Scientist: The target is SsgA, a sporulation and cell division protein from Streptomyces: MARLTVDDGEVVVRLSGPEMLLAHRRRVRVPLAQVRSASVEPDWWRVLRGEPHHGHWLPDRFCVGAWEYPGGRDFVAVHEHGPVVLVDLARSAPFARLAVSDDDAEAAVQAIRRTL

The starting binder is a nanobody: EVQLVESGGGLVQPGGSLRLSCAASGFTFVFYNMYWVRQAPGKGLEWVSEIVKMASITKYPQSVRGRFTISRDNAKNTLYLQMNSLRPEDTAVYYCAKPPSPVANSPDDLDDLVRGQGTLVTVSS

Predicted complex (target, then binder):
């Protein structure tokens, strides 16, 4: 199931049931106008920057929520195994980057890149 | 205040084993890659091992691969190095180290790492 899609001029991230409960939201939406780039990271552990700010995590399992660091914060919804879609965002966006585990990551990245 | 306190060093014969420990405080341990580095007498710092944050991924240079094992206990904020089949060339001060920030990846220069005081390992007949 694709977790990150492009719908009606937006990048839409759909959270799993457990992620929705932990993050207190069903989806994250960002206008395509705010997207600067997209890429695939095959190794989920490489995507974590900073520390959680009200985020939830279990080592070797998953991370969900906001991760804050000097200079910004990322929205993270990642789990062990499988690729991660990285979406870099404009300074006007509420997050500097989205990092989302998605089994169809390459397709998601290509869908975004076609609209940049 | 960041503190890294190494222990477990000592004198051991070639072929012997030692287990080093590092007690960490002043930062959120689980969110940092952690390292062991060593300095032999009269030499510069040498990278010995890395354990990646949030994942059970470990890395070693060829000189110690198969003999040394890095591990961490995030609940106890403790880093470990199990050293087996020790050789005289492993004689060094061993340091527990962390990157200077939580966004830092592998350091370009080992001197950029934040280190403890070290623990001496002497491998001699």
């Amino acid at each position: 199931m694709a977790r990150l899609t492009v719908d009606d001029g937006e990048v839409v991230v759909r959270l799993s049931g457990p992620e929705m409960l932990l993050a207190h939201r069903r989806r994250v939406r960002v206008p395509l106008a705010q997207v600067r780039s997209a890429s695939v990271e095959p190794d989920w552990w490489r995507v974590l920057r900073g520390e959680p700010h009200h985020g939830h995590w279990l080592p070797d399992r998953f991370c969900v929520g906001a991760w804050e660091y000097p200079g910004g914060r990322d929205f993270v919804a990642v789990h062990e195994h499988g690729p991660v879609v990285l979406v870099d965002l404009a300074r006007s966006a509420p997050f500097a980057r989205l990092a989302v585990s998605d089994d169809d990551a390459e397709a998601a990245v290509q869908a975004i890149r076609r609209t940049l | 205040e960041v503190q890294l306190v190494e222990s477990g060093g000592g004198l051991v014969q070639p072929g012997g084993s030692l287990r080093l420990s590092c007690a960490a405080s002043g930062f959120t341990f689980v969110f940092y890659n952690m390292y062991w580095v060593r300095q032999a007498p009269g030499k510069g710092l040498e990278w010995v091992s890395e354990i990646v944050k949030m994942a059970s991924i470990t890395k070693y240079p060829q000189s110690v691969r198969g003999r040394f094992t890095i591990s961490r206990d995030n609940a106890k904020n403790t880093l470990y190095l199990q050293m087996n089949s020790l050789r005289p060339e492993d004689t060094a001060v061993y340091y527990c180290a962390k990157p200077p920030s939580p966004v830092a990846n592998s350091p370009d220069d080992l001197d950029d790492l934040v280190r403890g005081q070290g623990t001496l390992v002497t491998v001699s007949s």

Where does it sit?

Colleague: On a patch around target Trp44, Trp45, Leu48 and Trp57, bordered by charged residues including Arg46, Glu51 and Asp60. With each chain numbered sequentially, the binder's CDR1 lays Phe31 against target Glu51, Pro52 and Trp57. CDR2 puts Met54 among hydrophobic side chains and sets Val52, Ala55 and Ile57 against target Trp45. CDR3 reaches target Arg49, Gly50 and Tyr69. All structures and outcomes here are computed, with nothing measured in an assay.

Scientist: Call the best design so far the reference. What does F31Y do?

Colleague: It scores below the starting design, which stays the reference. Tyrosine adds a hydroxyl to the ring resting on target Glu51, Pro52 and Trp57. The variant cannot be placed reliably, so its contacts offer no explanation.

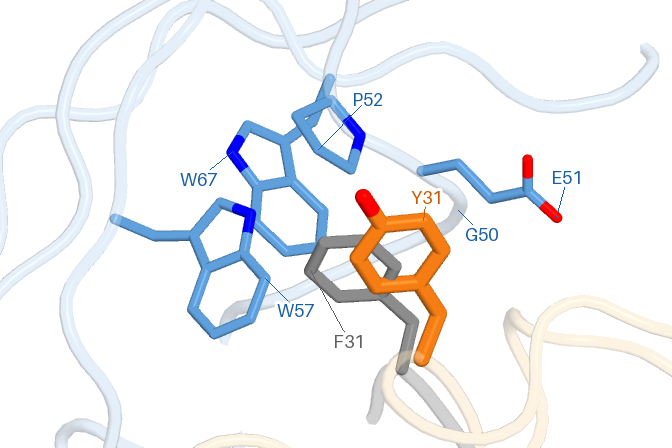
F31Y near target Glu51, Pro52, Trp57 and Trp67, with the old side chain gray, the new one orange and target residues blue. In every panel, a dashed line is a polar contact in that particular model; the discussion ignores those that don't recur across predictions.

Scientist: And T28N, also in CDR1?

Colleague: That scores above the reference and is carried forward. Binder Thr28 hydrogen-bonds to target Glu51. Asparagine keeps the bond and also packs against the glutamate, which may account for the gain.

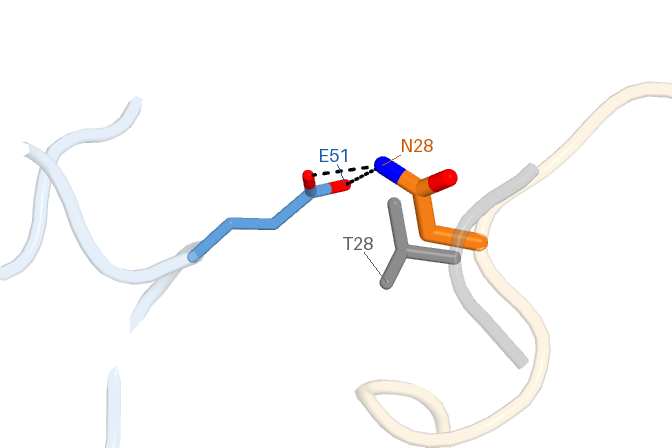
T28N beside target Glu51.

Scientist: What about A55K with V103Y?

Colleague: The pair scores far below the reference. There, binder Ala55 touches target Trp44 and Trp45, and binder Val103 touches target Arg49 and Tyr69. The variant has no dependable pose. Both replacements are larger, so crowding is plausible, but neither can be blamed individually.

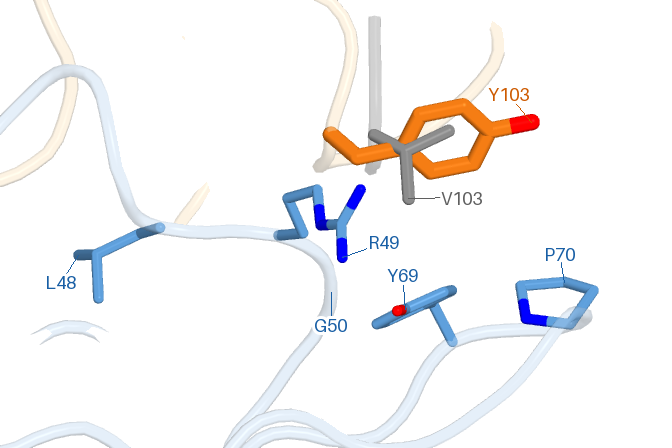
V103Y among target Leu48, Arg49, Gly50, Tyr69 and Pro70.

Scientist: How does D111E fare?

Colleague: It scores level with the reference and is not kept. Neither acid at this CDR3 position makes lasting contact with the target, so the extra length seems to matter little.

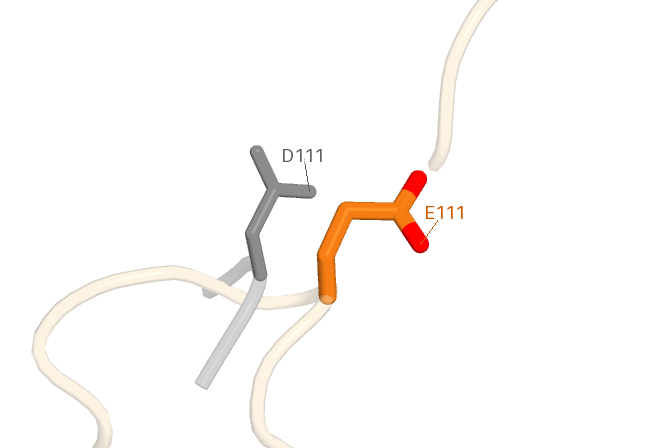
D111E, with no target residue near enough to draw.

Scientist: And M54N, in CDR2?

Colleague: This design scores far below the reference. Binder Met54 nestles against target Leu48, Trp57 and Pro59, while its backbone hydrogen-bonds to that of target Asp60. With asparagine, the binder's placement becomes uncertain. A short polar amide is probably a poor match for those greasy neighbours.

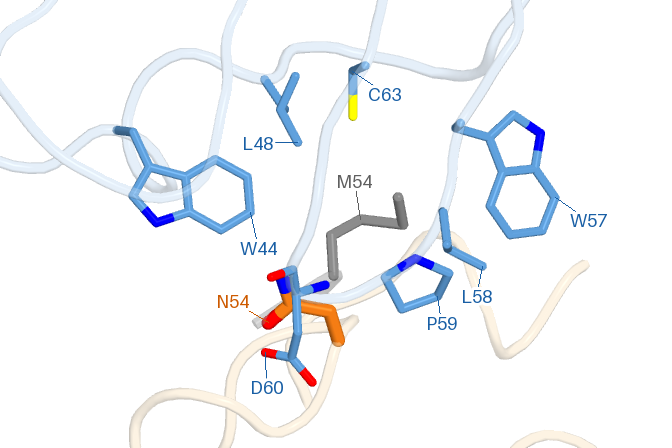
M54N laid onto the earlier design's pose, near target Trp44, Leu48, Trp57, Pro59 and Asp60.

Scientist: What happens with V52L and S56F together?

Colleague: They score below the reference. Binder Leu52 meets target Trp45 as valine does. Binder Ser56 hydrogen-bonds to target Asp60 through both backbone and side chain, and phenylalanine trades those bonds for contact with target Pro59. Losing them is a plausible cost, though the leucine may contribute.

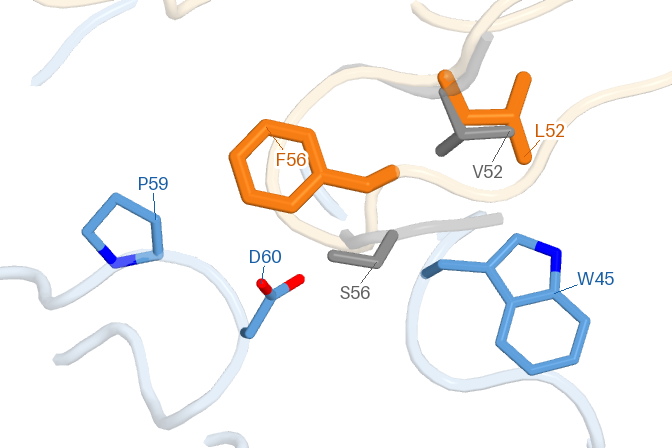
S56F and V52L with target Trp45, Pro59 and Asp60.

Scientist: What does F31Y do now that the binder carries Asn28?

Colleague: Again it scores below the reference. Like phenylalanine, the tyrosine lies against target Glu51, Pro52, Trp57 and Trp67, and it adds a hydrogen bond to Trp57. However, binder Met54 loses its contact with target Pro59. Accommodating the hydroxyl may disturb nearby packing, so an extra hydrogen bond need not be a net gain.

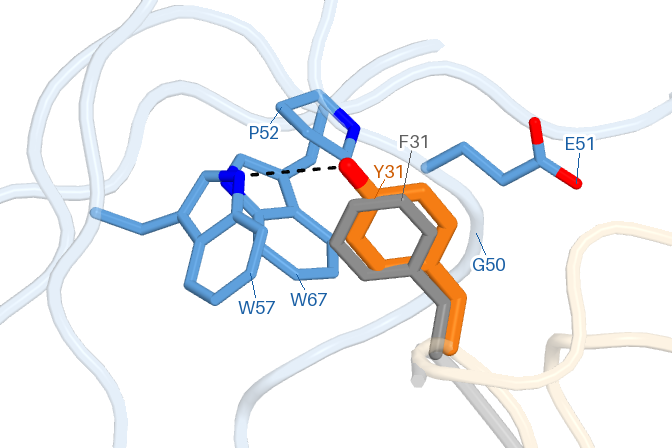
F31Y with target Gly50, Glu51, Pro52, Trp57 and Trp67.

Scientist: And V52P?

Colleague: Proline scores below the reference's valine. Either residue touches target Trp45, but with proline, binder Ala55 no longer reaches target Trp44. Proline restricts the backbone and removes its amide hydrogen, which could reshape CDR2.

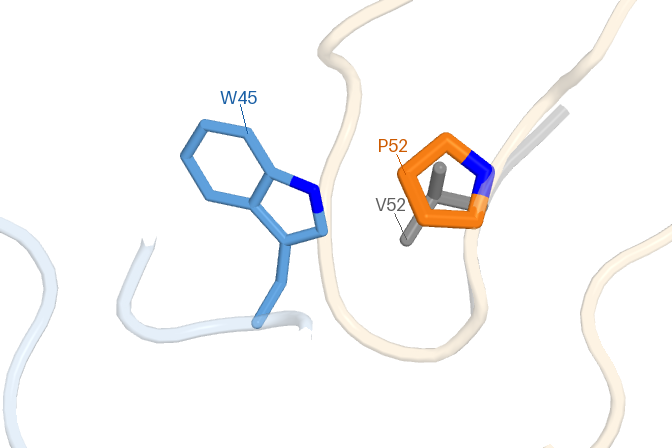
V52P beside target Trp45.

Scientist: How about Y32H with V103I?

Colleague: That design scores about the same as the reference, which stands. Binder residue 32 only grazes target Glu51 as either tyrosine or histidine, and binder Ile103 keeps valine's contacts with target Arg49 and Tyr69.

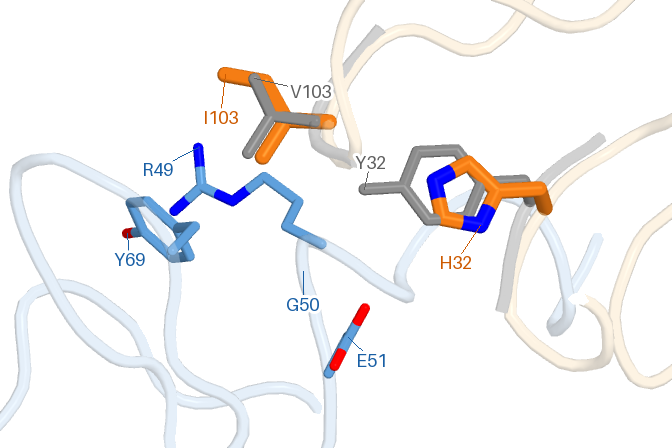
V103I and Y32H near target Arg49, Gly50, Glu51 and Tyr69.

Scientist: What does M54F give?

Colleague: A design that scores below the reference. The ring retains methionine's contacts with target Leu48, Trp57 and Pro59 and adds Cys63. But the backbone bond to target Asp60 disappears, and binder Val30 comes away from target Trp57. A rigid ring probably fits here less easily than a flexible chain, even though both are hydrophobic.

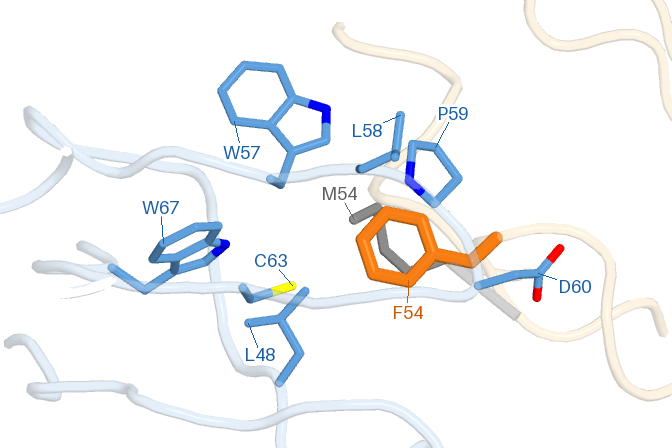
M54F among target Leu48, Trp57, Pro59, Asp60 and Cys63.

Scientist: And F31N?

Colleague: It scores far below the reference. Binder Phe31 spans target Glu51, Pro52, Trp57 and Trp67, whereas the asparagine variant finds no convincing position. A small polar group presumably cannot replace a broad nonpolar face against proline and tryptophan rings.

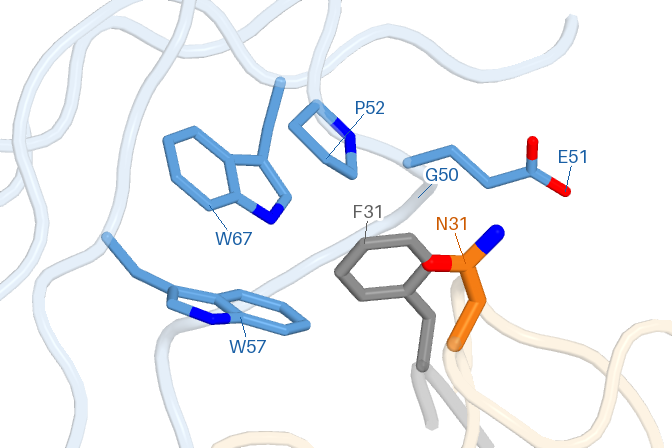
F31N near target Glu51, Pro52, Trp57 and Trp67.

Scientist: What about N28R combined with Y32N?

Colleague: Together they score on a par with the reference, and neither is kept. Binder Arg28 still packs against target Glu51, replaces asparagine's hydrogen bond with a salt bridge, and bonds to the backbone of target Pro52. Binder Asn32 loses tyrosine's faint contact with target Glu51. The effects might cancel, or both might be small.

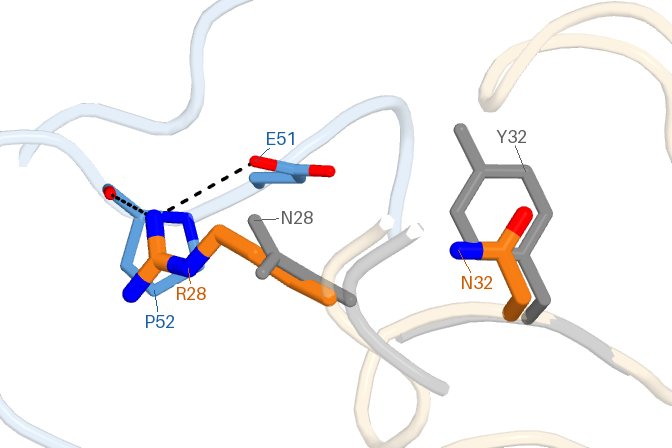
N28R and Y32N beside target Glu51 and Pro52.

Scientist: How does F31V do?

Colleague: Valine scores far below the reference, and no reliable pose emerges. It is hydrophobic, but probably too short to cover target Glu51, Pro52, Trp57 and Trp67 as phenylalanine does. With the tyrosine and asparagine results, this suggests that both size and polarity matter.

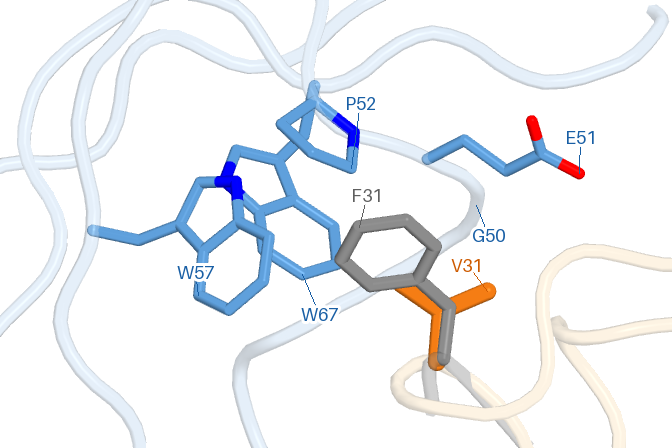
F31V with target Glu51, Pro52, Trp57 and Trp67.

Scientist: And F29L?

Colleague: This one scores above the reference and replaces it. Neither residue steadily touches the target, but the neighbours change. Binder Tyr32 now packs against and hydrogen-bonds to target Glu51, taking over from binder Asn28. Binder Met54 gains target Trp44, while binder Val30 loses target Trp57. The benefit looks indirect, perhaps arising from how CDR1 settles.

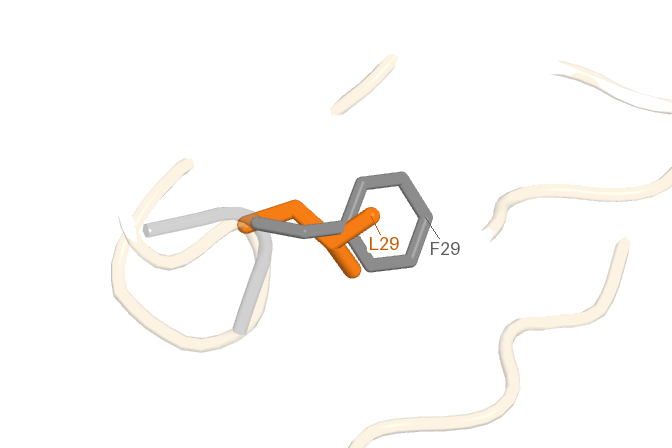
F29L, with no target residue close enough to show.

Scientist: With Asn28 and Leu29 in the binder, what do M34T and V103G do?

Colleague: They score above the reference, and both are carried forward. Binder residue 34 has no stable target contact before or after. Binder Gly103 gives up valine's packing against target Arg49 and Tyr69 and merely brushes Leu48, Arg49 and Gly50.

Elsewhere, binder Lys53 gains contact with target Arg46, but binder Tyr32 stops packing against target Glu51. Binder Pro102 also loses its backbone bond to target Gly50 and its contact with target Pro70. These mostly lost contacts do not explain the gain, and neither substitution can take the credit alone.

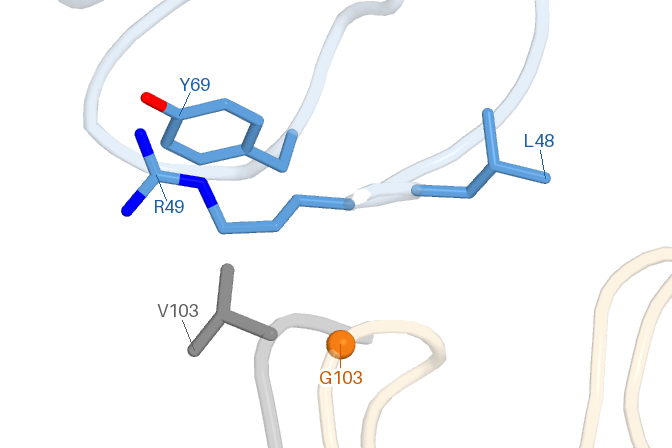
V103G near target Leu48, Arg49 and Tyr69.

Scientist: And V52I with S101D?

Colleague: That combination scores below the reference and is dropped. Binder Ile52 touches target Trp45 as valine does, and binder residue 101 makes no lasting target contact in either form. Binder Lys53 loses its packing against target Arg46, which may matter, but either substitution could be responsible.

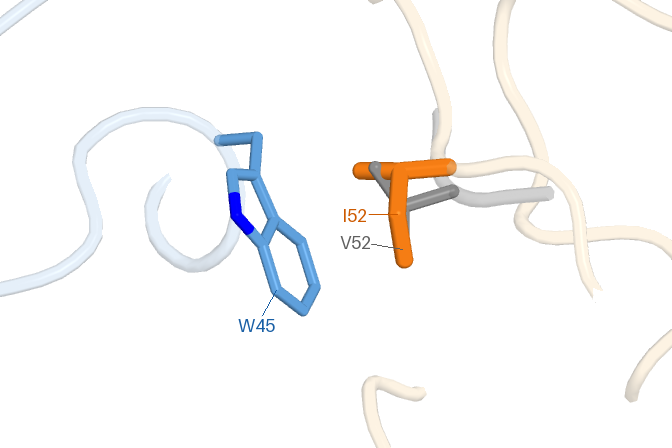
V52I beside target Trp45.

Scientist: Which design is best overall?

Colleague: The one carrying T28N, F29L, M34T and V103G. It scores far above the start, and its interface is predicted with confidence: EVQLVESGGGLVQPGGSLRLSCAASGFNLVFYNTYWVRQAPGKGLEWVSEIVKMASITKYPQSVRGRFTISRDNAKNTLYLQMNSLRPEDTAVYYCAKPPSPGANSPDDLDDLVRGQGTLVTVSS

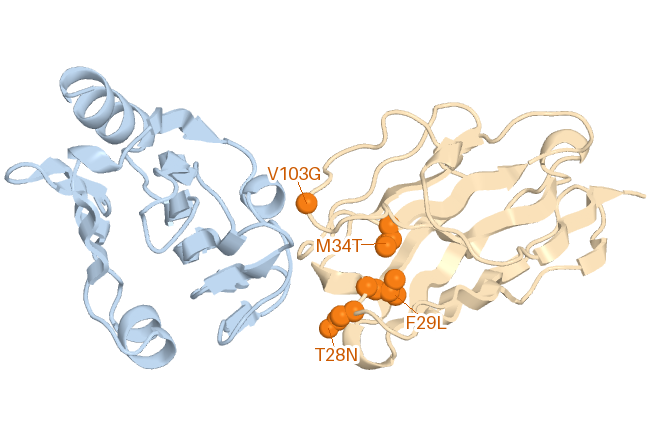
The whole final complex, with the target pale blue, the binder pale orange and side chains that differ from the start as orange spheres.

Scientist: So what does this target want from a binder?

Colleague: The predictions favor two hydrophobic anchors on the binder. Phe31 presents a plain aromatic ring to target Glu51, Pro52 and Trp57. Flexible Met54 fits among target Trp44, Leu48, Trp57, Pro59 and Cys63 while keeping its backbone bond to Asp60.

Around them, the best design sets Val52 and Ile57 against target Trp45. Hydrogen bonds join binder Ser56 to target Asp60 and binder Tyr32 to target Glu51, while binder Lys53 and Asn105 bond to the backbones of target Leu48 and Arg46, respectively. The predictions also favor binder Asn28, Leu29 and the pairing of Thr34 with Gly103, although these end up with little direct contact.

They argue most strongly against asparagine at either anchor, valine at binder position 31, and A55K combined with V103Y. Tyrosine at 31, phenylalanine at 54 and proline at 52 are also disfavored, as are both pairs that enlarge binder Val52. The favored course is to preserve the anchors and vary the loop residues around them, judging each new contact by what it displaces.